The starting design was an antibody Fv directed at a glutathione peroxidase from Bacillota.

Target sequence: MSVYDYSVLDKAGKEVGLKEFEGKVLVIANTASKCGFTPQYEGLEALYESFKDQGFSVIAVPANEFLEQEPGTNEEVQSFCKLNYGVTFPVMGKAVVRGEGEIPLFTYLTAQQGFKGFTGEKADFMNSFLNEKFPEFMGDDSIKWNFTKFLINRKGEVIGRFEPTVEPSEMKEAIEAALAE

Starting design: VH: DVQLQESGPSLVKPSQTLSLTCSVTGDSINSPQWSWIRKFPGNRLEYMGYVYLPIYDFYNPSLKSRISITRDTSKNQYYLDLNSVTTEDTATYYCANDIGEYWGQGTLVTVSA VL: DIVLTQSPATLSVTPGNSVSLSCRASQSIVWMFHWYQQKSHESPRLLIKYRDQRTSGIPSRFSGSGSGTDFTLSINSVETEDFGMYFCQQDFNPDITFGGGTKLEIK

Structure prediction before any mutation:
Amino acid sequence: MSVYDYSVLDKAGKEVGLKEFEGKVLVIANTASKCGFTPQYEGLEALYESFKDQGFSVIAVPANEFLEQEPGTNEEVQSFCKLNYGVTFPVMGKAVVRGEGEIPLFTYLTAQQGFKGFTGEKADFMNSFLNEKFPEFMGDDSIKWNFTKFLINRKGEVIGRFEPTVEPSEMKEAIEAALAE
Amino acid sequence: DVQLQESGPSLVKPSQTLSLTCSVTGDSINSPQWSWIRKFPGNRLEYMGYVYLPIYDFYNPSLKSRISITRDTSKNQYYLDLNSVTTEDTATYYCANDIGEYWGQGTLVTVSA
Amino acid sequence: DIVLTQSPATLSVTPGNSVSLSCRASQSIVWMFHWYQQKSHESPRLLIKYRDQRTSGIPSRFSGSGSGTDFTLSINSVETEDFGMYFCQQDFNPDITFGGGTKLEIK
């Protein structure tokens, strides 16, 4: 089984199979437009620009279930990403990434790479926030918040999971290693 | 019911630090965004800044060398400190959540010698 | 920085008539656009969030519309309690700004 068995909807609601990205190293991330982590779009774009000619892409999947921080339509999300952050990588249609209605892609991703805790200077706060406001999120491998990133190798295998507290620039060495294989 | 209430001095001398407290009841301030806004004489509103979980803070660039917004979750309060005030900082100061579903009543602070 | 220009600065209206308040952004914005009302001696009140969504408890005579750089707050059949200041706001990124306000007053 690989990520290529799964699909997402594009901005127009049309099904896009992940097999269309076969052979590329991928970063797949759930995203939102009104989140403390939203500036990570800038770092994701920097990774895309640095590596796209080596067979690399980013796939953003906007999601609204984390405090409704993605309230816009698919067209509005596209405009936001382009105008505010100059995003040029694929931004998909909104999807549910945890809970009722969760799309199979994210069920697969979290089954391949479980939650191993938050790291970095924002870890203590994320633990405090989630344990207080969303205790039901803790204790399984589901997506915990906006900007959870998964690294996919050229064979469609999920080889990494990076929680929102990990900046895109911190993923650079892992991406380079995946590209070299 | 969520309620916000500003407290602090109504008169501050130039060059001093203006310190205000926002007390929140009916919800925990351990949620995404808590902000300070001020209204100058003449009805101009200025967004001063917010804290968004400790992962992200925004301070208005015109204030960024002078402003600090902090919180104490054990008291369910968050704070504004504005250093080196001048008479141009005379305004009504409001605390508010997120996109302003709830606002405090506002507190007038006059900066005068 | 995104500058919001509200027009007119003052709008005089007889109760029962309808009005439109304009807010123009210096660059394109999408849905992170809000309208607030502030009556004399009161705190601001969120009327319309995300361009066109009325907040709970806001009468249906208030509506928001627009896209890109041009946004409109419409008030059908103005009532006496509607007089006061109206502000638009955008919150793209951490660059959060208000318009200069429109005063709605009795004619």

All structures and binding effects described here, however plausible, were computed rather than measured. Residues are numbered sequentially along each chain, not by an antibody scheme.

CDR-H1 lay against a target helix, where heavy-chain Asp27 paired with Lys133, Ser28 hydrogen-bonded to Glu132 and Asn30 rested on Phe129. CDR-H2 spanned the target's Cys35 to Pro39 segment, Lys122 and Phe125. The light chain covered target Pro71 and the helix from Glu76 to Asn84, while heavy-chain Asp98 and light-chain Asp91 formed salt bridges with target Lys34. Each variant was built on and compared with the best design so far, called the template.

## Variant 1: CDR-H2

Heavy-chain P54G was predicted to boost binding greatly. The proline had packed against target Phe125, which glycine only grazed, and heavy-chain Ile55 lost contact with target Gly36. These contacts did not explain the gain, though glycine may have relieved strain or crowding in the loop. This variant became the template.

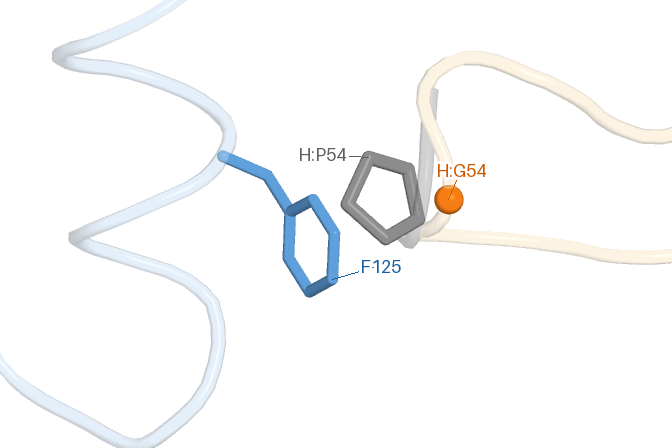
Heavy-chain P54G beside target Phe125, with the old side chain gray, the new one orange and the target blue. Each close-up shows one of several predicted models, with close polar atoms joined by dashes; the description keeps to bonds found in a majority of the models.

## Variant 2: CDR-H1 and CDR-L1

With heavy-chain S31V and light-chain V30E, predicted binding was sharply reduced. Heavy-chain Ser31 had skimmed target Phe129 and Lys133, and light-chain Val30 had rested on target Glu76. The variant could not be placed reliably, so repulsion between the new glutamate and Glu76 was only a possible cause. Neither substitution was kept.

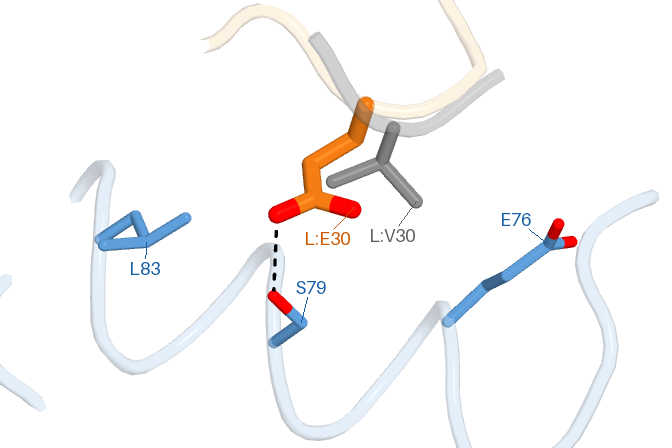
Light-chain V30E with target Glu76, Ser79 and Leu83.

## Variant 3: CDR-H2 and CDR-L2

Heavy-chain Y56G with light-chain R51Q left predicted binding essentially unchanged. Glycine gave up most of the tyrosine's packing on target Gly36 and Pro39, and glutamine lost the arginine's salt bridge to target Glu76. Neither interaction therefore appeared essential. The template was retained.

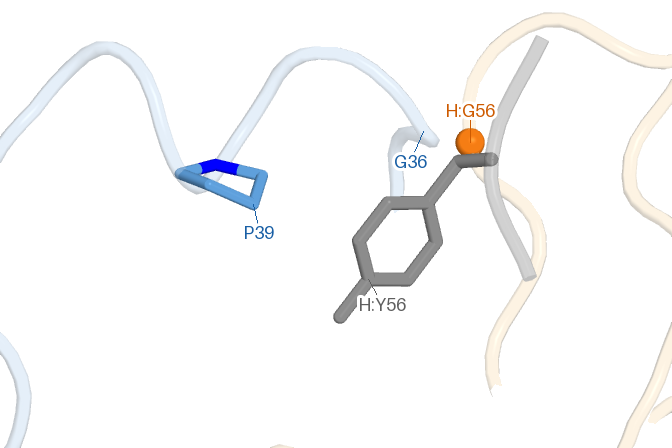
Heavy-chain Y56G with target Gly36 and Pro39.

## Variant 4: CDR-H1

Heavy-chain D27N and N30G made the design far less likely to bind, by the model, and were discarded. Asp27 had paired with target Lys133, while Asn30 had hydrogen-bonded to target Ser128 and Glu132 and packed on Phe129. No dependable pose emerged, but removing both the charge and the hydrogen-bonding side chain plausibly loosened the loop's hold on this helix.

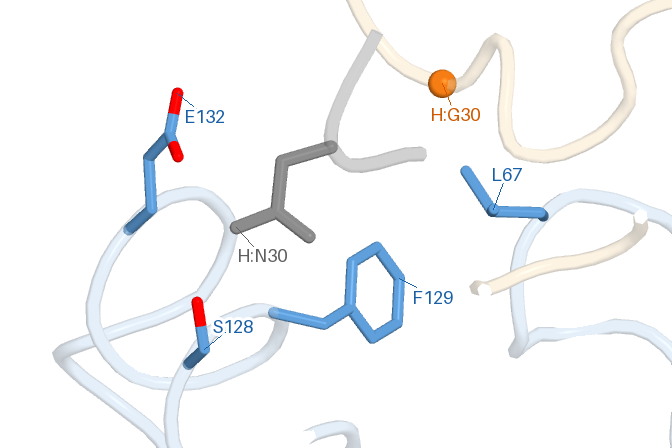
Heavy-chain N30G, overlaid on the template's pose, with target Leu67, Ser128, Phe129 and Glu132.

## Variant 5: CDR-H1 and CDR-H2

Heavy-chain S28P and Y52P were predicted to diminish binding severely. Pro28 touched target Glu132 and Lys133 but lacked serine's hydrogen bond. Pro52 hardly reached target Gly36, whereas tyrosine had covered Cys35 and Gly36 and hydrogen-bonded to Gln69 and the Gly36 backbone. Either loss, or proline's backbone constraints, could have been responsible. The template stood.

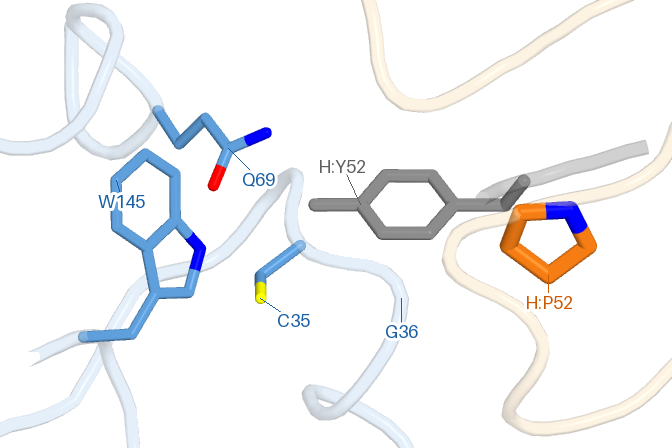
Heavy-chain Y52P with target Cys35, Gly36, Gln69 and Trp145.

## Variant 6: CDR-L1 and CDR-L2

Light-chain W31F and Q53R improved predicted binding, and both were carried forward. Phenylalanine kept the tryptophan's packing on target Pro71 and Glu76, exchanging Ser33 for Gly72. Where glutamine had made no consistent contact, arginine lay against target Pro71 and hydrogen-bonded to its backbone. That added attachment was a plausible source of the gain, although neither substitution was tested alone.

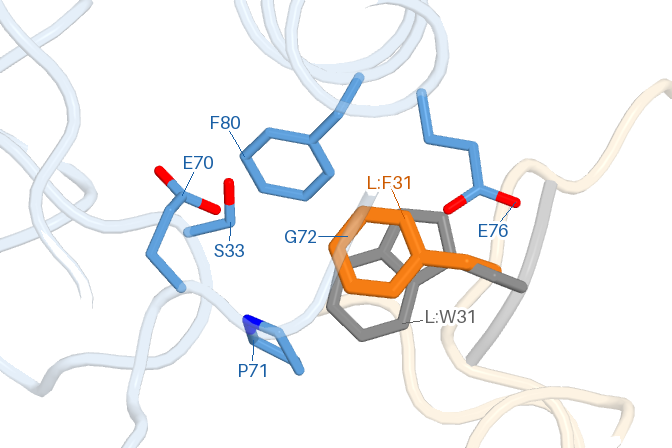
Light-chain W31F with target Ser33, Pro71, Gly72, Glu76 and Phe80.

## Variant 7: CDR-H1

Heavy-chain S28D greatly reduced predicted binding and was dropped. Serine's hydrogen bond to target Glu132 vanished, and aspartate only brushed Lys133. Heavy-chain Asn30 also lost its bonds to target Ser128, and heavy-chain Pro32 left target Phe129. An extra negative charge near Glu132 probably unsettled the loop.

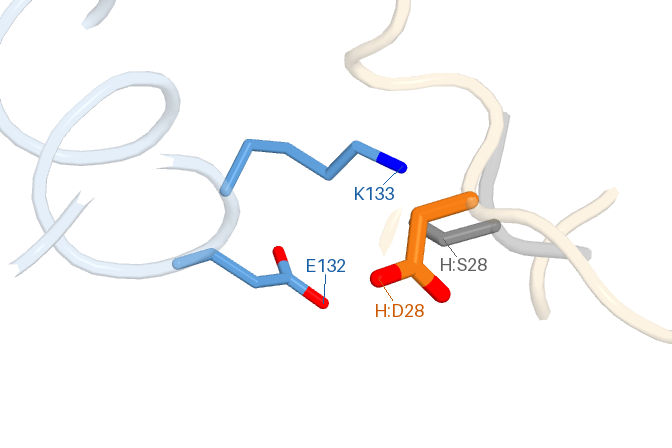
Heavy-chain S28D with target Glu132 and Lys133.

## Variant 8: CDR-H2

With heavy-chain G54Y and I55T, the design was much less likely to bind, by the model. Unlike glycine, tyrosine packed broadly on target Gly36, Phe37, Phe125 and Met126 and hydrogen-bonded to Trp145. However, threonine lacked isoleucine's contacts with target Lys122 and Phe125, and heavy-chain Tyr52 lost target Cys35 and Gln69. The added bulk may have displaced more useful interactions. Both substitutions were set aside.

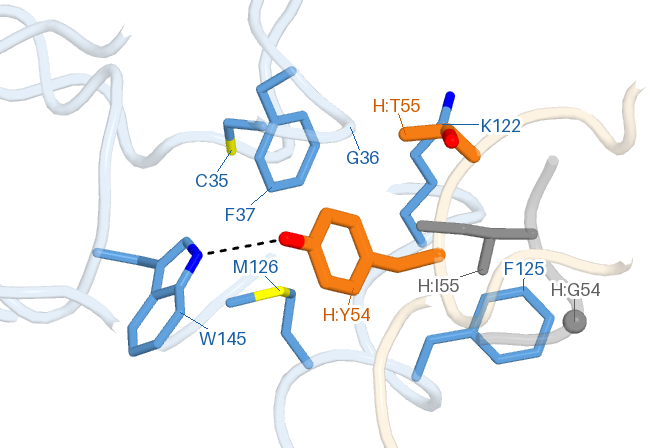
Heavy-chain G54Y and I55T, with the template overlaid on the new pose, near target Gly36, Phe37, Lys122, Phe125, Met126 and Trp145.

## Variant 9: CDR-H1 and CDR-H2

Heavy-chain S31Y and I55G were predicted to diminish binding greatly. Tyr31 gained packing on target Leu67. Gly55 made a backbone hydrogen bond to target Lys122 but surrendered isoleucine's packing on Phe37, Lys122 and Phe125. Losing that hydrophobic cover may have outweighed the gains, which included heavy-chain Leu53 reaching target Phe125 and Met126. The template was kept.

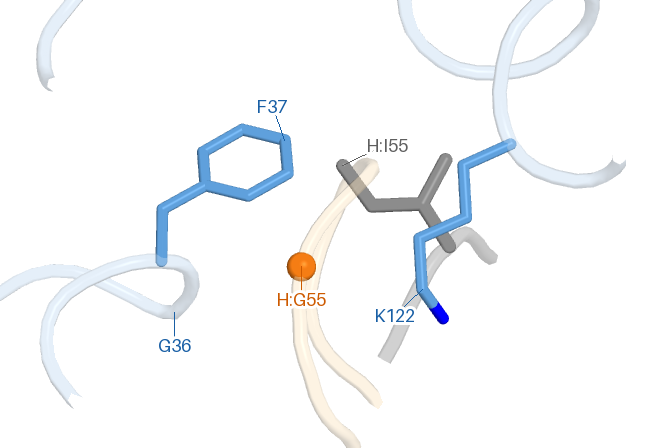
Heavy-chain I55G, with the template overlaid on the new pose, near target Gly36, Phe37 and Lys122.

## Variant 10: CDR-H2 and CDR-L3

After heavy-chain L53E and light-chain N93Y, predicted binding was much reduced, and neither was adopted. Leucine had packed on target Phe129, whereas glutamate merely grazed Phe125, suggesting that a charge suited this aromatic patch poorly. The tyrosine, like the asparagine before it, made only marginal contact near target Asn84. Heavy-chain Tyr52 also lost its bond to target Gln69.

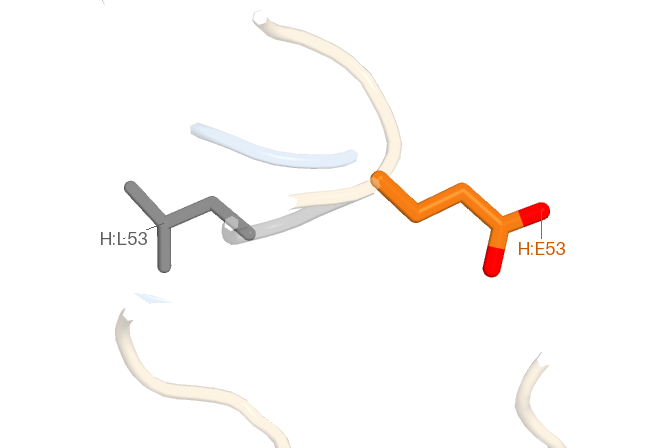
Heavy-chain L53E, with the template overlaid on the new pose and no target residue near enough to draw.

## Variant 11: CDR-H2, CDR-L2 and CDR-L3

Heavy-chain Y56R with light-chain R51K and D91E made the design more likely to bind, by the model. Arg56 extended the tyrosine's packing from target Gly36 to Pro39, and Lys51 preserved the salt bridge to target Glu76. The longer Glu91 formed a salt bridge with target Lys34, which aspartate had scarcely reached in the template. Heavy-chain Ile55 also gained a backbone hydrogen bond to target Lys122. All three substitutions entered the template, their separate contributions unresolved.

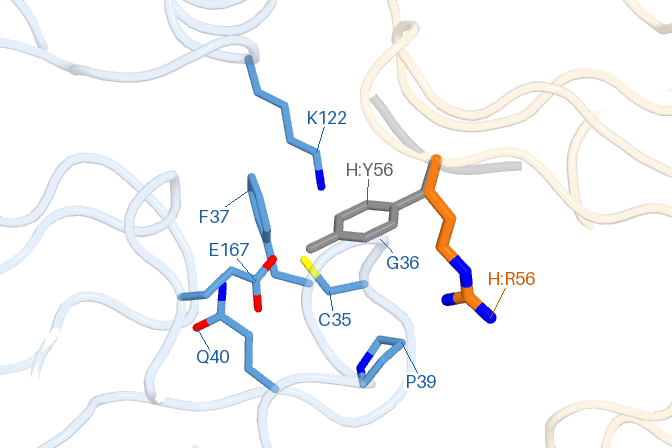
Heavy-chain Y56R with target Gly36, Phe37, Pro39, Gln40, Lys122 and Glu167.

## Variant 12: CDR-H1, CDR-H2 and CDR-L1

Heavy-chain P32L and L53G with light-chain I29V reduced predicted binding and were not kept. Both heavy-chain positions lost their packing on target Phe129, though Leu32 still met target Leu67, and heavy-chain Asn30 lost part of its hydrogen bonding. Light-chain position 29 made no lasting contact in either form, so the disturbance around Phe129 seemed the likelier cause.

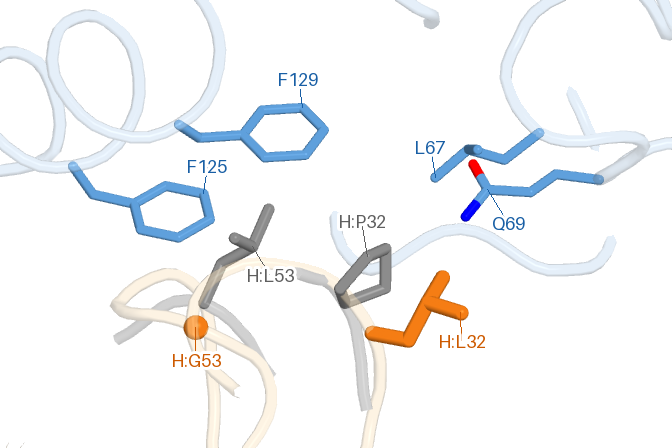
Heavy-chain P32L and L53G with target Leu67, Gln69, Phe125 and Phe129.

## Variant 13: CDR-H1

Heavy-chain Q33R left predicted binding about the same. Glutamine had lightly touched target Lys34. Arginine put a like charge beside that lysine, and light-chain Glu91 lost its salt bridge to it. The contacts did not explain why this was tolerated. The template kept its glutamine.

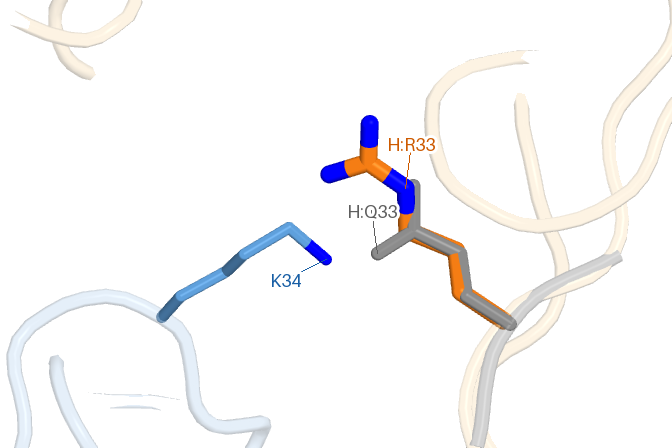
Heavy-chain Q33R with target Lys34.

## Variant 14: CDR-H1, CDR-H2 and CDR-L1

Combining heavy-chain N30T and G54I with light-chain M32W was predicted to diminish binding sharply. Thr30 held target Glu132 but lacked asparagine's bonds to Ser128. Ile54 added packing on target Lys122 and Phe125, while heavy-chain Ile55 lost its backbone bond to Lys122. Tryptophan met the same target residues as methionine. The lost hydrogen bonds or the extra bulk could have been at fault, and the template stood.

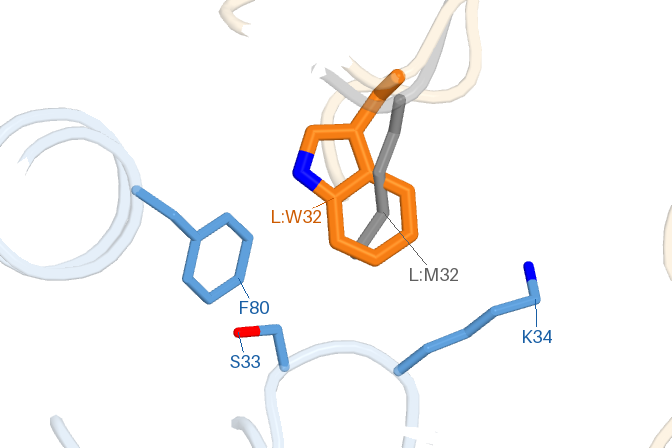
Light-chain M32W with target Ser33, Lys34 and Phe80.

## Variant 15: CDR-H1

Heavy-chain N30Y alone made the design less likely to bind, by the model, and was rejected. Tyrosine traded asparagine's hydrogen bonds with target Ser128 and Glu132 for packing on Lys133. Heavy-chain Asp27 and Ser28 lost their polar contacts too, suggesting that the ring was too large for this network.

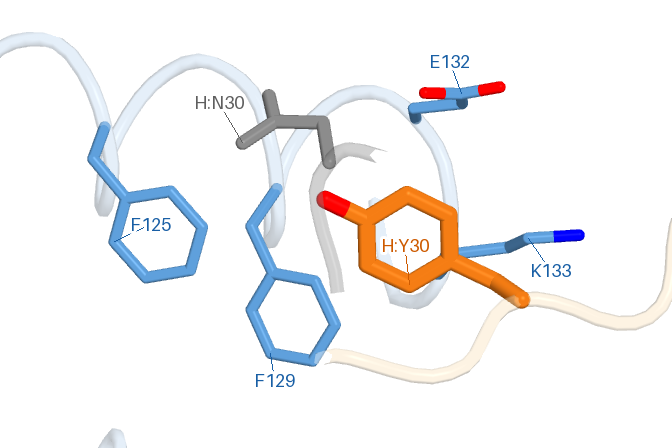
Heavy-chain N30Y, with the template overlaid on the new pose, near target Phe125, Phe129, Glu132 and Lys133.

## Variant 16: CDR-L3

Light-chain N93K and P94D were predicted to boost binding and joined the template. Asparagine had engaged only target Tyr85. Lysine packed on target Asn84 and Tyr85, made a backbone hydrogen bond to Asn84 and formed a salt bridge with Glu42. Its reach and charge probably helped, even though light-chain Glu91 lost its bridge to target Lys34. Position 94 had no stable contact before or after, but may have influenced loop shape.

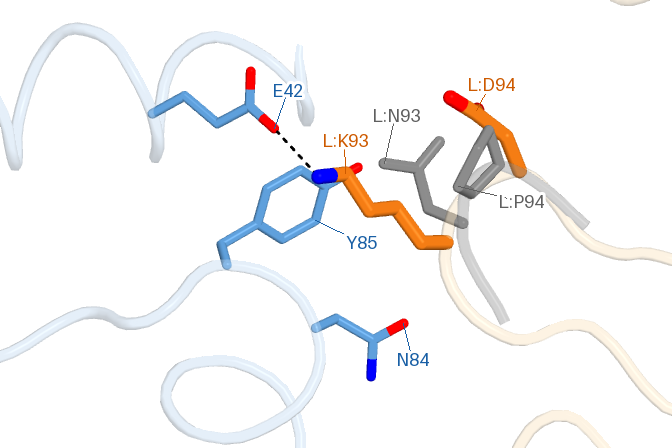
Light-chain N93K and P94D with target Glu42, Asn84 and Tyr85.

## Variant 17: CDR-L2

With light-chain Y50V and R53Y, predicted binding was reduced. Val50 still met target Pro71 but no longer reached Lys34. Tyr53 only skimmed target Pro71 and lacked arginine's hydrogen bond to its backbone. Thinner contact at either position could have accounted for the decline, and neither substitution was retained.

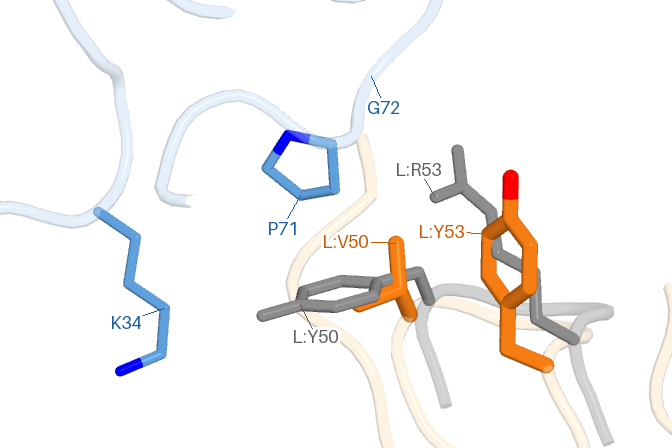
Light-chain Y50V and R53Y with target Lys34, Pro71 and Gly72.

## The resulting design

Variant 16 was the best overall. It carried heavy-chain P54G and Y56R and light-chain W31F, R51K, Q53R, D91E, N93K and P94D. Its predicted binding was greatly improved over the start, and its interface was modelled with confidence.

Final design: VH: DVQLQESGPSLVKPSQTLSLTCSVTGDSINSPQWSWIRKFPGNRLEYMGYVYLGIRDFYNPSLKSRISITRDTSKNQYYLDLNSVTTEDTATYYCANDIGEYWGQGTLVTVSA VL: DIVLTQSPATLSVTPGNSVSLSCRASQSIVFMFHWYQQKSHESPRLLIKYKDRRTSGIPSRFSGSGSGTDFTLSINSVETEDFGMYFCQQEFKDDITFGGGTKLEIK

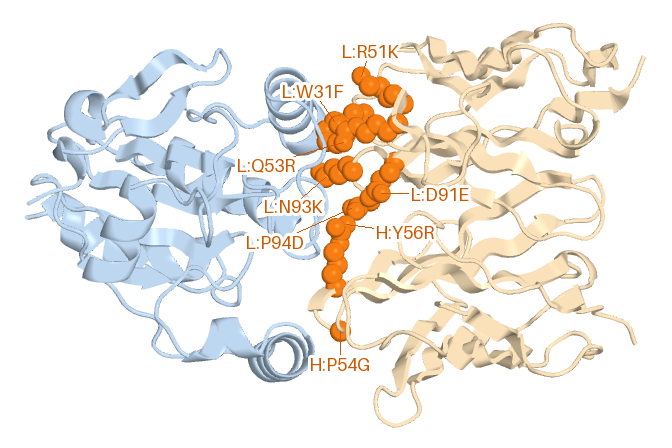
The final complex, with the target pale blue, the binder pale orange and side chains differing from the start as orange spheres.

## What the predictions favored

Along the target helix from Ser128 to Lys133, the predictions favored compact polar side chains: heavy-chain Asp27, Ser28 and Asn30. Single substitutions argued directly against aspartate at 28 and tyrosine at 30. The clearest gain came from glycine at heavy-chain 54, and both variants with bulk there fared poorly despite added packing.

The remaining preferences were inferred from combined substitutions. Nonpolar heavy-chain Pro32, Leu53 and Ile55 suited the surface around target Phe129 and Phe37, while heavy-chain Tyr52 supplied packing and hydrogen bonds around target Gly36 and Gln69. In the light chain, the favored residues were aromatic Phe31 and Tyr50 and hydrogen-donating Arg53 around target Pro71, plus the long, positive Lys93 toward target Glu42. Heavy-chain 56 and the salt bridges from light-chain 51 and 91 seemed more negotiable, and heavy-chain Asp98 was never varied.

The predictions counselled against proline at heavy-chain 28 or 52, small or polar replacements at heavy-chain 53 and 55, and an acidic residue at light-chain 30 beside target Glu76.